Biochemist: What is the starting design, and how does it sit? Here are the sequences.

Target, a putative restriction endonuclease domain-containing protein from Micromonosporaceae: MAGGWTTDDLDAFPEDGYRRELLDGVLMTSPSPTNIHQIIAGRLMVALEESCPDDLQVTQGVEIRVSKRRSFIPDVLVTTGTQRRTSKYEPHEVMLAVEIVSDGSQTMDRITKPALYAQAGIPYYWRIETDKVIVVHTQKIDLTDEIYQPTGQFADVVKIDEPWPISSLVSRLTPRHYRAG

Starting minibinder: MKPKPDFSIKSAVEADEKAKKENGGKPGWVIFPDPNKPIVISDEEEFAKFIDFVEKEIEKLKKEQ

Folding the sequences together gives this model.
């Protein structure tokens, strides 16, 4: 019981709009998202919702409470939830976690979160790269090794059969007049 | 498990507010490895090194238990 932070500590923070996450007792406040990031997240939610099965829910920015000392907030989520009112999910309620990579989150989204989401047993993980062009990287858990295996890399059309049949133009995620720097 | 005392929570909130103002709205992580010792990291390479360091230190502590 080191002197680290816990999910009880998270519950004690005011609702001040900061996104606070826990990495094994280390409290982290993420940088504010850009407008581009938020637009992509919103368009992704719409694209996923169009074909999302009735027994799943698409949402955004809701905490996944992995343990007392490990908690993360994906940009977009698909959950199997019971439709209860909640500010947080347990890992078994999450079908897909999505992170949209920005300048301040590259290591977190490419390395740290996928490793931790896989250890938590979350079946699918998408990473959306936004440098130059938008590329959707899809991944599925290998439960034996508790790591994600790539299932696709899409720059034009996301076309996959899991977690459900999804066919969507990547251009739908692209903000109006978007030019990657 | 009880949350940390009010002064620790208030200190973390104040550190978040200060970092936001001083960083001019630019992206940056505020990290609290210790309730009273916030660290602001805006450089992706420095952030990656810090996260790697934290993960390795945590693994050492788990093995010593």

Structural biologist: All structures and binding outcomes here are predictions from modeled complexes, not measurements. The binder's first helix lies against target Phe13 and Tyr18, its first strand pairs with target Leu27 and Thr29, and its second helix reaches from target Thr107 to Asp24.

Biochemist: Take a binder mutant with proline 3 to asparagine, alanine 12 to glycine, lysine 20 to arginine and isoleucine 58 to valine.

Structural biologist: The originals touch, respectively, target Ala12, Trp5 and Phe13, Tyr18, and Asp24. The mutant is predicted to bind more weakly. Arg20 hydrogen-bonds to target Thr29 and Ser30, and Val58 keeps its contact, but Asn3 and Gly12 lose theirs. Lost packing may outweigh the new bonds.

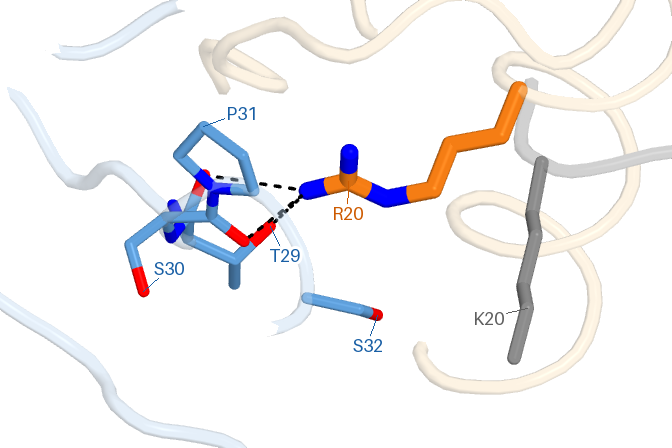
Lysine 20 to arginine near target Thr29 and Ser30, old binder overlaid on the new pose, with the old side chain gray, the new orange and target residues blue. Only one of the repeated predictions is pictured each time, with dashes for its possible hydrogen bonds; the description keeps to bonds found in a majority of the models.

Biochemist: Isoleucine 9 to phenylalanine, with phenylalanine 47 to valine?

Structural biologist: Ile9 rests on target Ala12 and Phe13, and Phe47 on target Met108. Predicted binding is far weaker, with no reliable placement. One site may be crowded and the other underfilled.

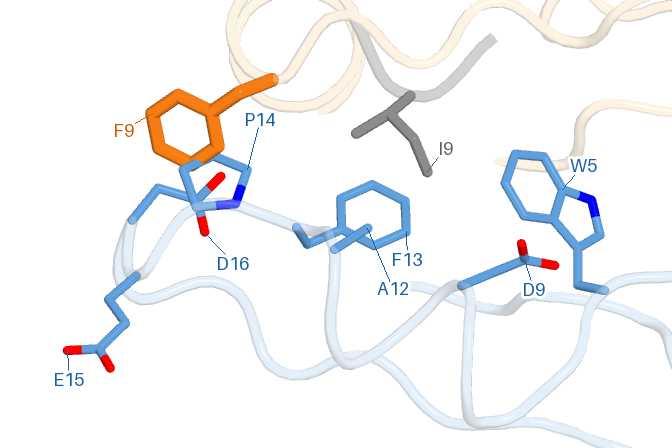
Isoleucine 9 to phenylalanine, overlaid on the earlier pose, near target Ala12 and Phe13.

Biochemist: What about isoleucine 31 to lysine?

Structural biologist: Ile31 lies against target Met28. This mutant is predicted to bind much more weakly, and its position is uncertain. A charge probably suits that greasy surface poorly.

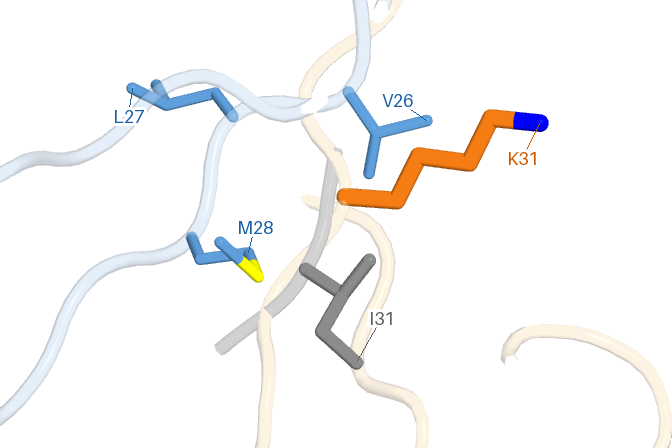
Isoleucine 31 to lysine beside target Met28.

Biochemist: Glutamate 17 to tryptophan, plus phenylalanine 32 to leucine?

Structural biologist: Glu17 touches target Tyr18; Phe32 contacts target Trp5 and Leu27 with both ring and backbone. The prediction is weaker binding, without a trustworthy arrangement. Losing the ring may matter, but so may tryptophan's bulk.

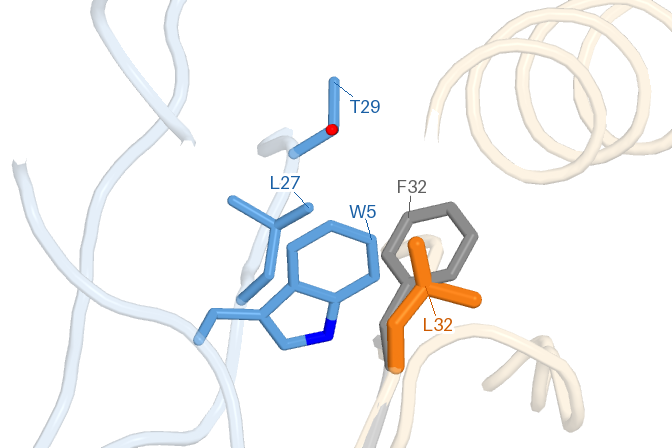
Phenylalanine 32 to leucine near target Trp5 and Leu27.

Biochemist: And phenylalanine 47 to aspartate?

Structural biologist: That removes the ring on target Met108, and the mutant is predicted to bind more weakly. Asp47 hydrogen-bonds to target Gln106 and Thr107, which apparently cannot repay the lost hydrophobic contact.

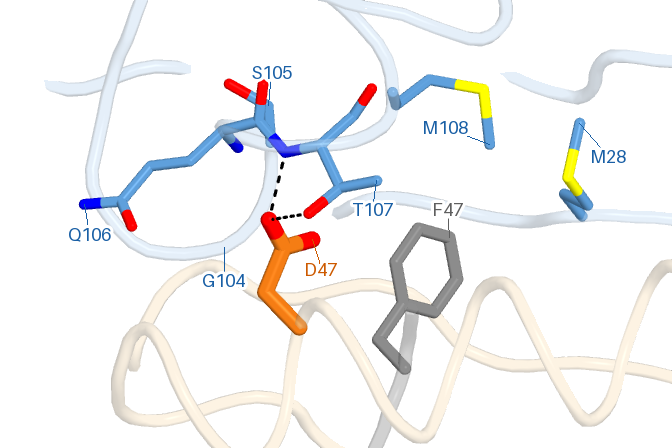
Phenylalanine 47 to aspartate near target Gln106, Thr107 and Met108.

Biochemist: Serine 8 to threonine?

Structural biologist: Ser8 only grazes target Trp5. The mutant is predicted to bind more tightly and becomes the incumbent, the best design so far and the base for further swaps. Thr8 also just grazes Trp5, so the contacts leave the gain unexplained.

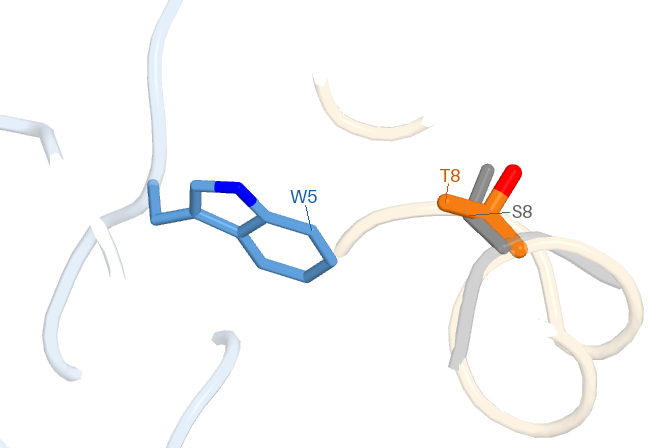
Serine 8 to threonine beside target Trp5.

Biochemist: Isoleucine 9 to proline, with aspartate 16 to threonine?

Structural biologist: Ile9 sits on target Ala12 and Phe13. Asp16 touches target Tyr18, hydrogen-bonds to Thr29 and forms a salt bridge with Arg20. Predicted binding is much weaker than the incumbent's. Pro9 keeps its neighbors, Thr16 has no lasting contact, and binder Lys4 loses hydrogen bonds. Proline, lacking a backbone NH, may disturb the helix.

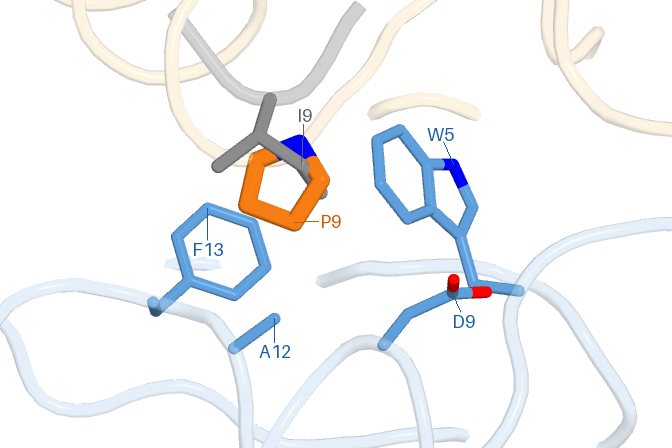
Isoleucine 9 to proline near target Ala12 and Phe13.

Biochemist: Methionine 1 to tyrosine, alanine 12 to serine, phenylalanine 32 to arginine and leucine 61 to valine?

Structural biologist: In that order, the originals brush target Asp8 and touch target Phe13, Trp5 and Leu27, and Met1. The mutant is predicted to bind far more weakly, with no dependable fit. Arginine between hydrophobic residues is a suspect, though not isolated.

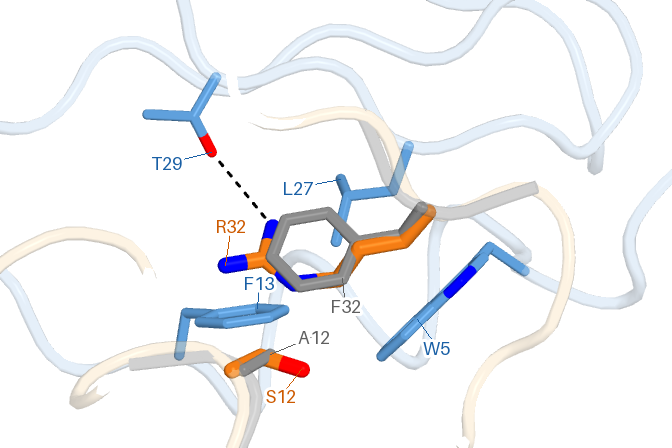
Phenylalanine 32 to arginine and alanine 12 to serine near target Trp5, Phe13 and Leu27.

Biochemist: Valine 30 to tyrosine, with phenylalanine 32 to proline?

Structural biologist: Their backbones pair with target Thr29 and Leu27, respectively. Much weaker binding is predicted, and the placement is unresolved. Proline cannot donate a backbone hydrogen bond, so strand pairing may fail; tyrosine could contribute too.

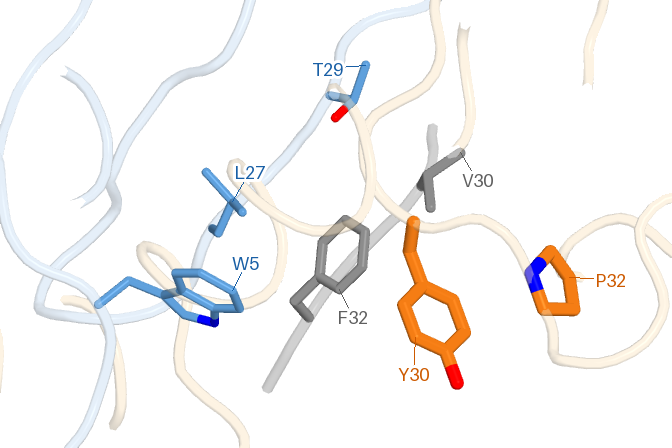
Phenylalanine 32 to proline and valine 30 to tyrosine, overlaid on the earlier pose, near target Leu27 and Thr29.

Biochemist: How about tryptophan 29 to tyrosine?

Structural biologist: Trp29 spans target Met28 through Pro31, reaches Met108 and hydrogen-bonds to the Gly104 backbone. The swap is predicted to weaken binding. Tyr29 retains only target Thr29, Ser30 and Pro31, suggesting the smaller ring fills this space less well.

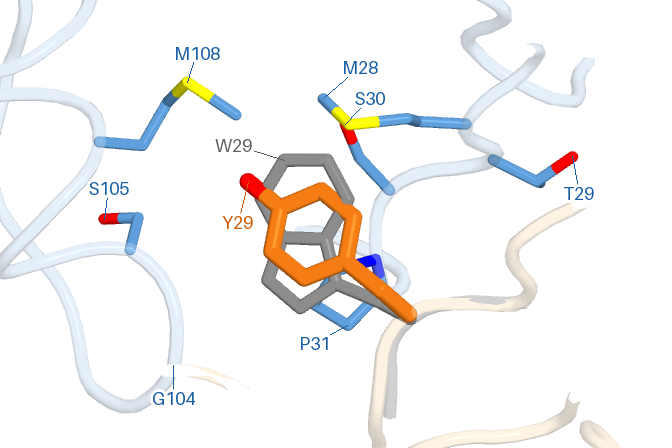
Tryptophan 29 to tyrosine near target Met28, Pro31 and Met108.

Biochemist: Lysine 4 to glutamate, aspartate 16 to threonine, isoleucine 39 to serine and phenylalanine 50 to tyrosine?

Structural biologist: Lys4 contacts target Gly4 and Trp5 and forms a salt bridge with Asp9. Asp16 bridges to target Arg20, Ile39 has no regular target partner, and Phe50 touches target Val26. The mutant is predicted to bind far more weakly. Glu4 disengages, Thr16 keeps only Tyr18, Ser39 stays clear and Tyr50 retains Val26. Repulsion from Asp9 is one plausible cause.

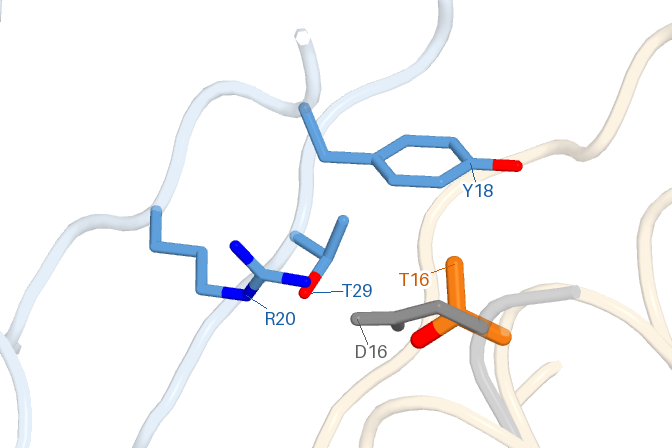
Aspartate 16 to threonine near target Tyr18, Arg20 and Thr29.

Biochemist: Isoleucine 9 to proline alone?

Structural biologist: Again this replaces the side chain on target Ala12 and Phe13. Predicted binding falls sharply, leaving no convincing placement. Proline is therefore enough by itself, perhaps through helix distortion or poorer packing.

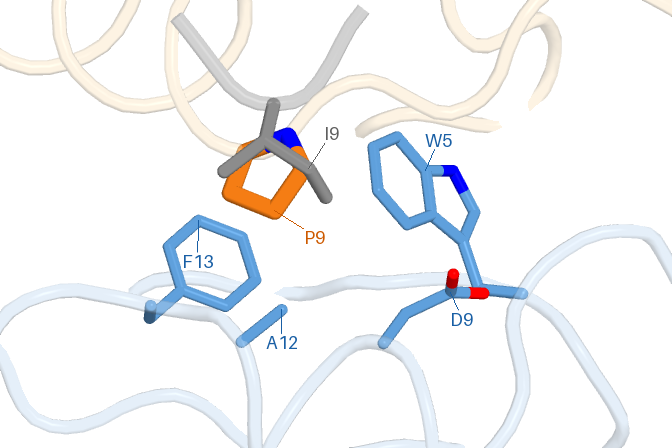
Isoleucine 9 to proline beside target Trp5, Ala12 and Phe13.

Biochemist: Glycine 28 to valine, isoleucine 31 to valine, alanine 48 to serine and aspartate 52 to leucine?

Structural biologist: Gly28 skims target Thr29 through Pro31, Ile31 touches target Met28, Ala48 meets target Thr107, and Asp52 has no stable target contact. Predicted to bind more tightly, this mutant becomes the incumbent. Val28 still skims, Val31 keeps Met28, Ser48 brushes Gly104 and Thr107, and Leu52 now leans on Thr107. That added nonpolar contact may help, though no swap is tested separately.

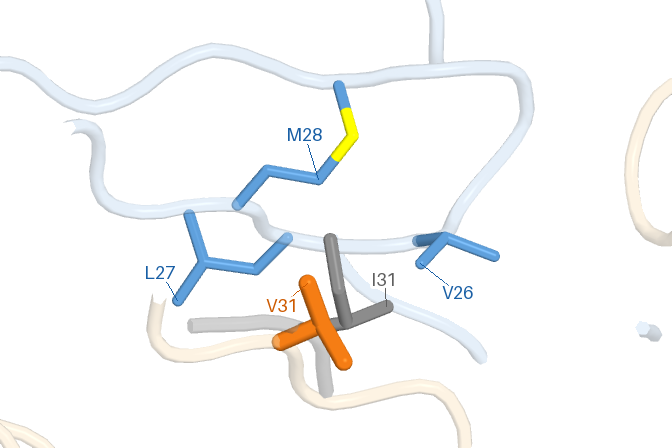
Isoleucine 31 to valine beside target Met28.

Biochemist: Lysine 4 to aspartate, isoleucine 9 to leucine, aspartate 16 to asparagine and glutamate 55 to aspartate?

Structural biologist: The originals' target partners include Asp9, Phe13, Arg20 and Thr112, respectively. The prediction is much weaker binding. Leu9 keeps its contacts, Asn16 hydrogen-bonds to Arg20 and Asp55 to Thr112, but Asp4 lets go. An acid near target Asp9 is again suspect, without being isolated.

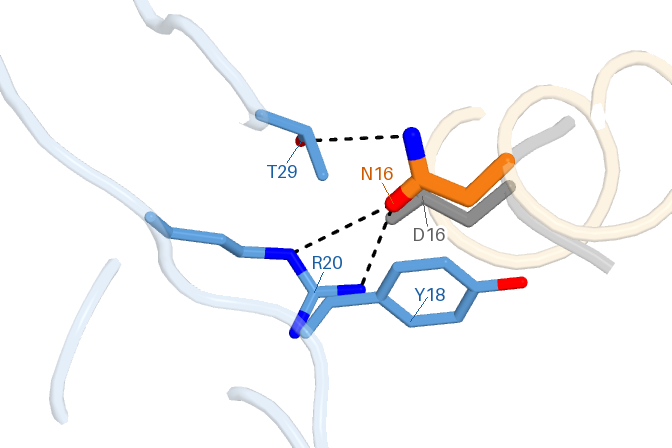
Aspartate 16 to asparagine near target Tyr18, Arg20 and Thr29.

Biochemist: Isoleucine 58 to leucine?

Structural biologist: Ile58 touches target Asp24. Predicted binding is essentially unchanged, so the incumbent stays. Leu58 keeps that contact and adds target Met1; the site seems to accept either shape.

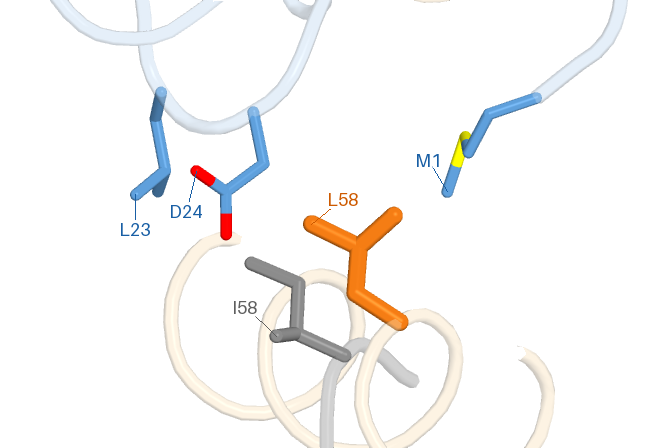
Isoleucine 58 to leucine near target Met1 and Asp24.

Biochemist: Aspartate 16 to threonine, with glutamate 55 to tyrosine?

Structural biologist: Asp16 engages target Tyr18, Arg20 and Thr29, while Glu55 hydrogen-bonds to target Thr112. This mutant is predicted to bind far more tightly and takes over as incumbent. Thr16 keeps only Tyr18, so the salt bridge is dispensable here. Tyr55 nestles against target Leu23, Ala115, Leu116 and Gln119, hydrogen-bonding to the last. A ring with a polar tip suits that patch and probably drives the gain, though the swaps come together.

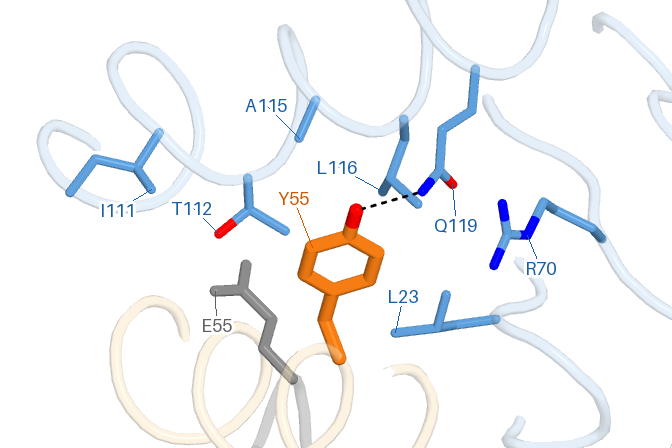
Glutamate 55 to tyrosine near target Leu23, Ala115, Leu116 and Gln119.

Biochemist: Which design is best overall?

Structural biologist: That one, with a confidently modeled interface and far tighter predicted binding than the start. It carries Thr8, Thr16, Val28, Val31, Ser48, Leu52 and Tyr55.

Its sequence: MKPKPDFTIKSAVEATEKAKKENGGKPVWVVFPDPNKPIVISDEEEFSKFILFVYKEIEKLKKEQ

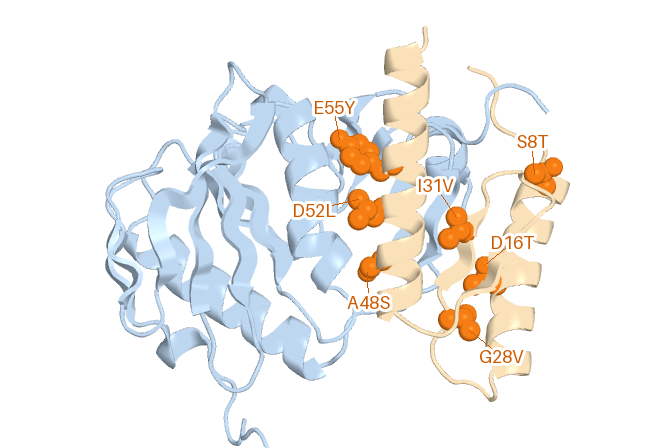
The whole final complex, target pale blue and binder pale orange, with side chains that differ from the start as orange spheres.

Biochemist: So what does this target want from a binder?

Structural biologist: The predictions favor hydrophobic packing around a paired strand: Ile9 on target Phe13, Phe32 on target Trp5 and Leu27, tryptophan at 29, isoleucine or valine at 31, and Phe47 on target Met108. They prefer threonine to serine at 8. From combined swaps, they also suggest Lys4 facing target Asp9, Leu52 on target Thr107, and Tyr55 between target Leu23 and Gln119. They disfavor proline at 9, lysine at 31 and aspartate at 47, and, less certainly, acids at 4 or replacing Phe32.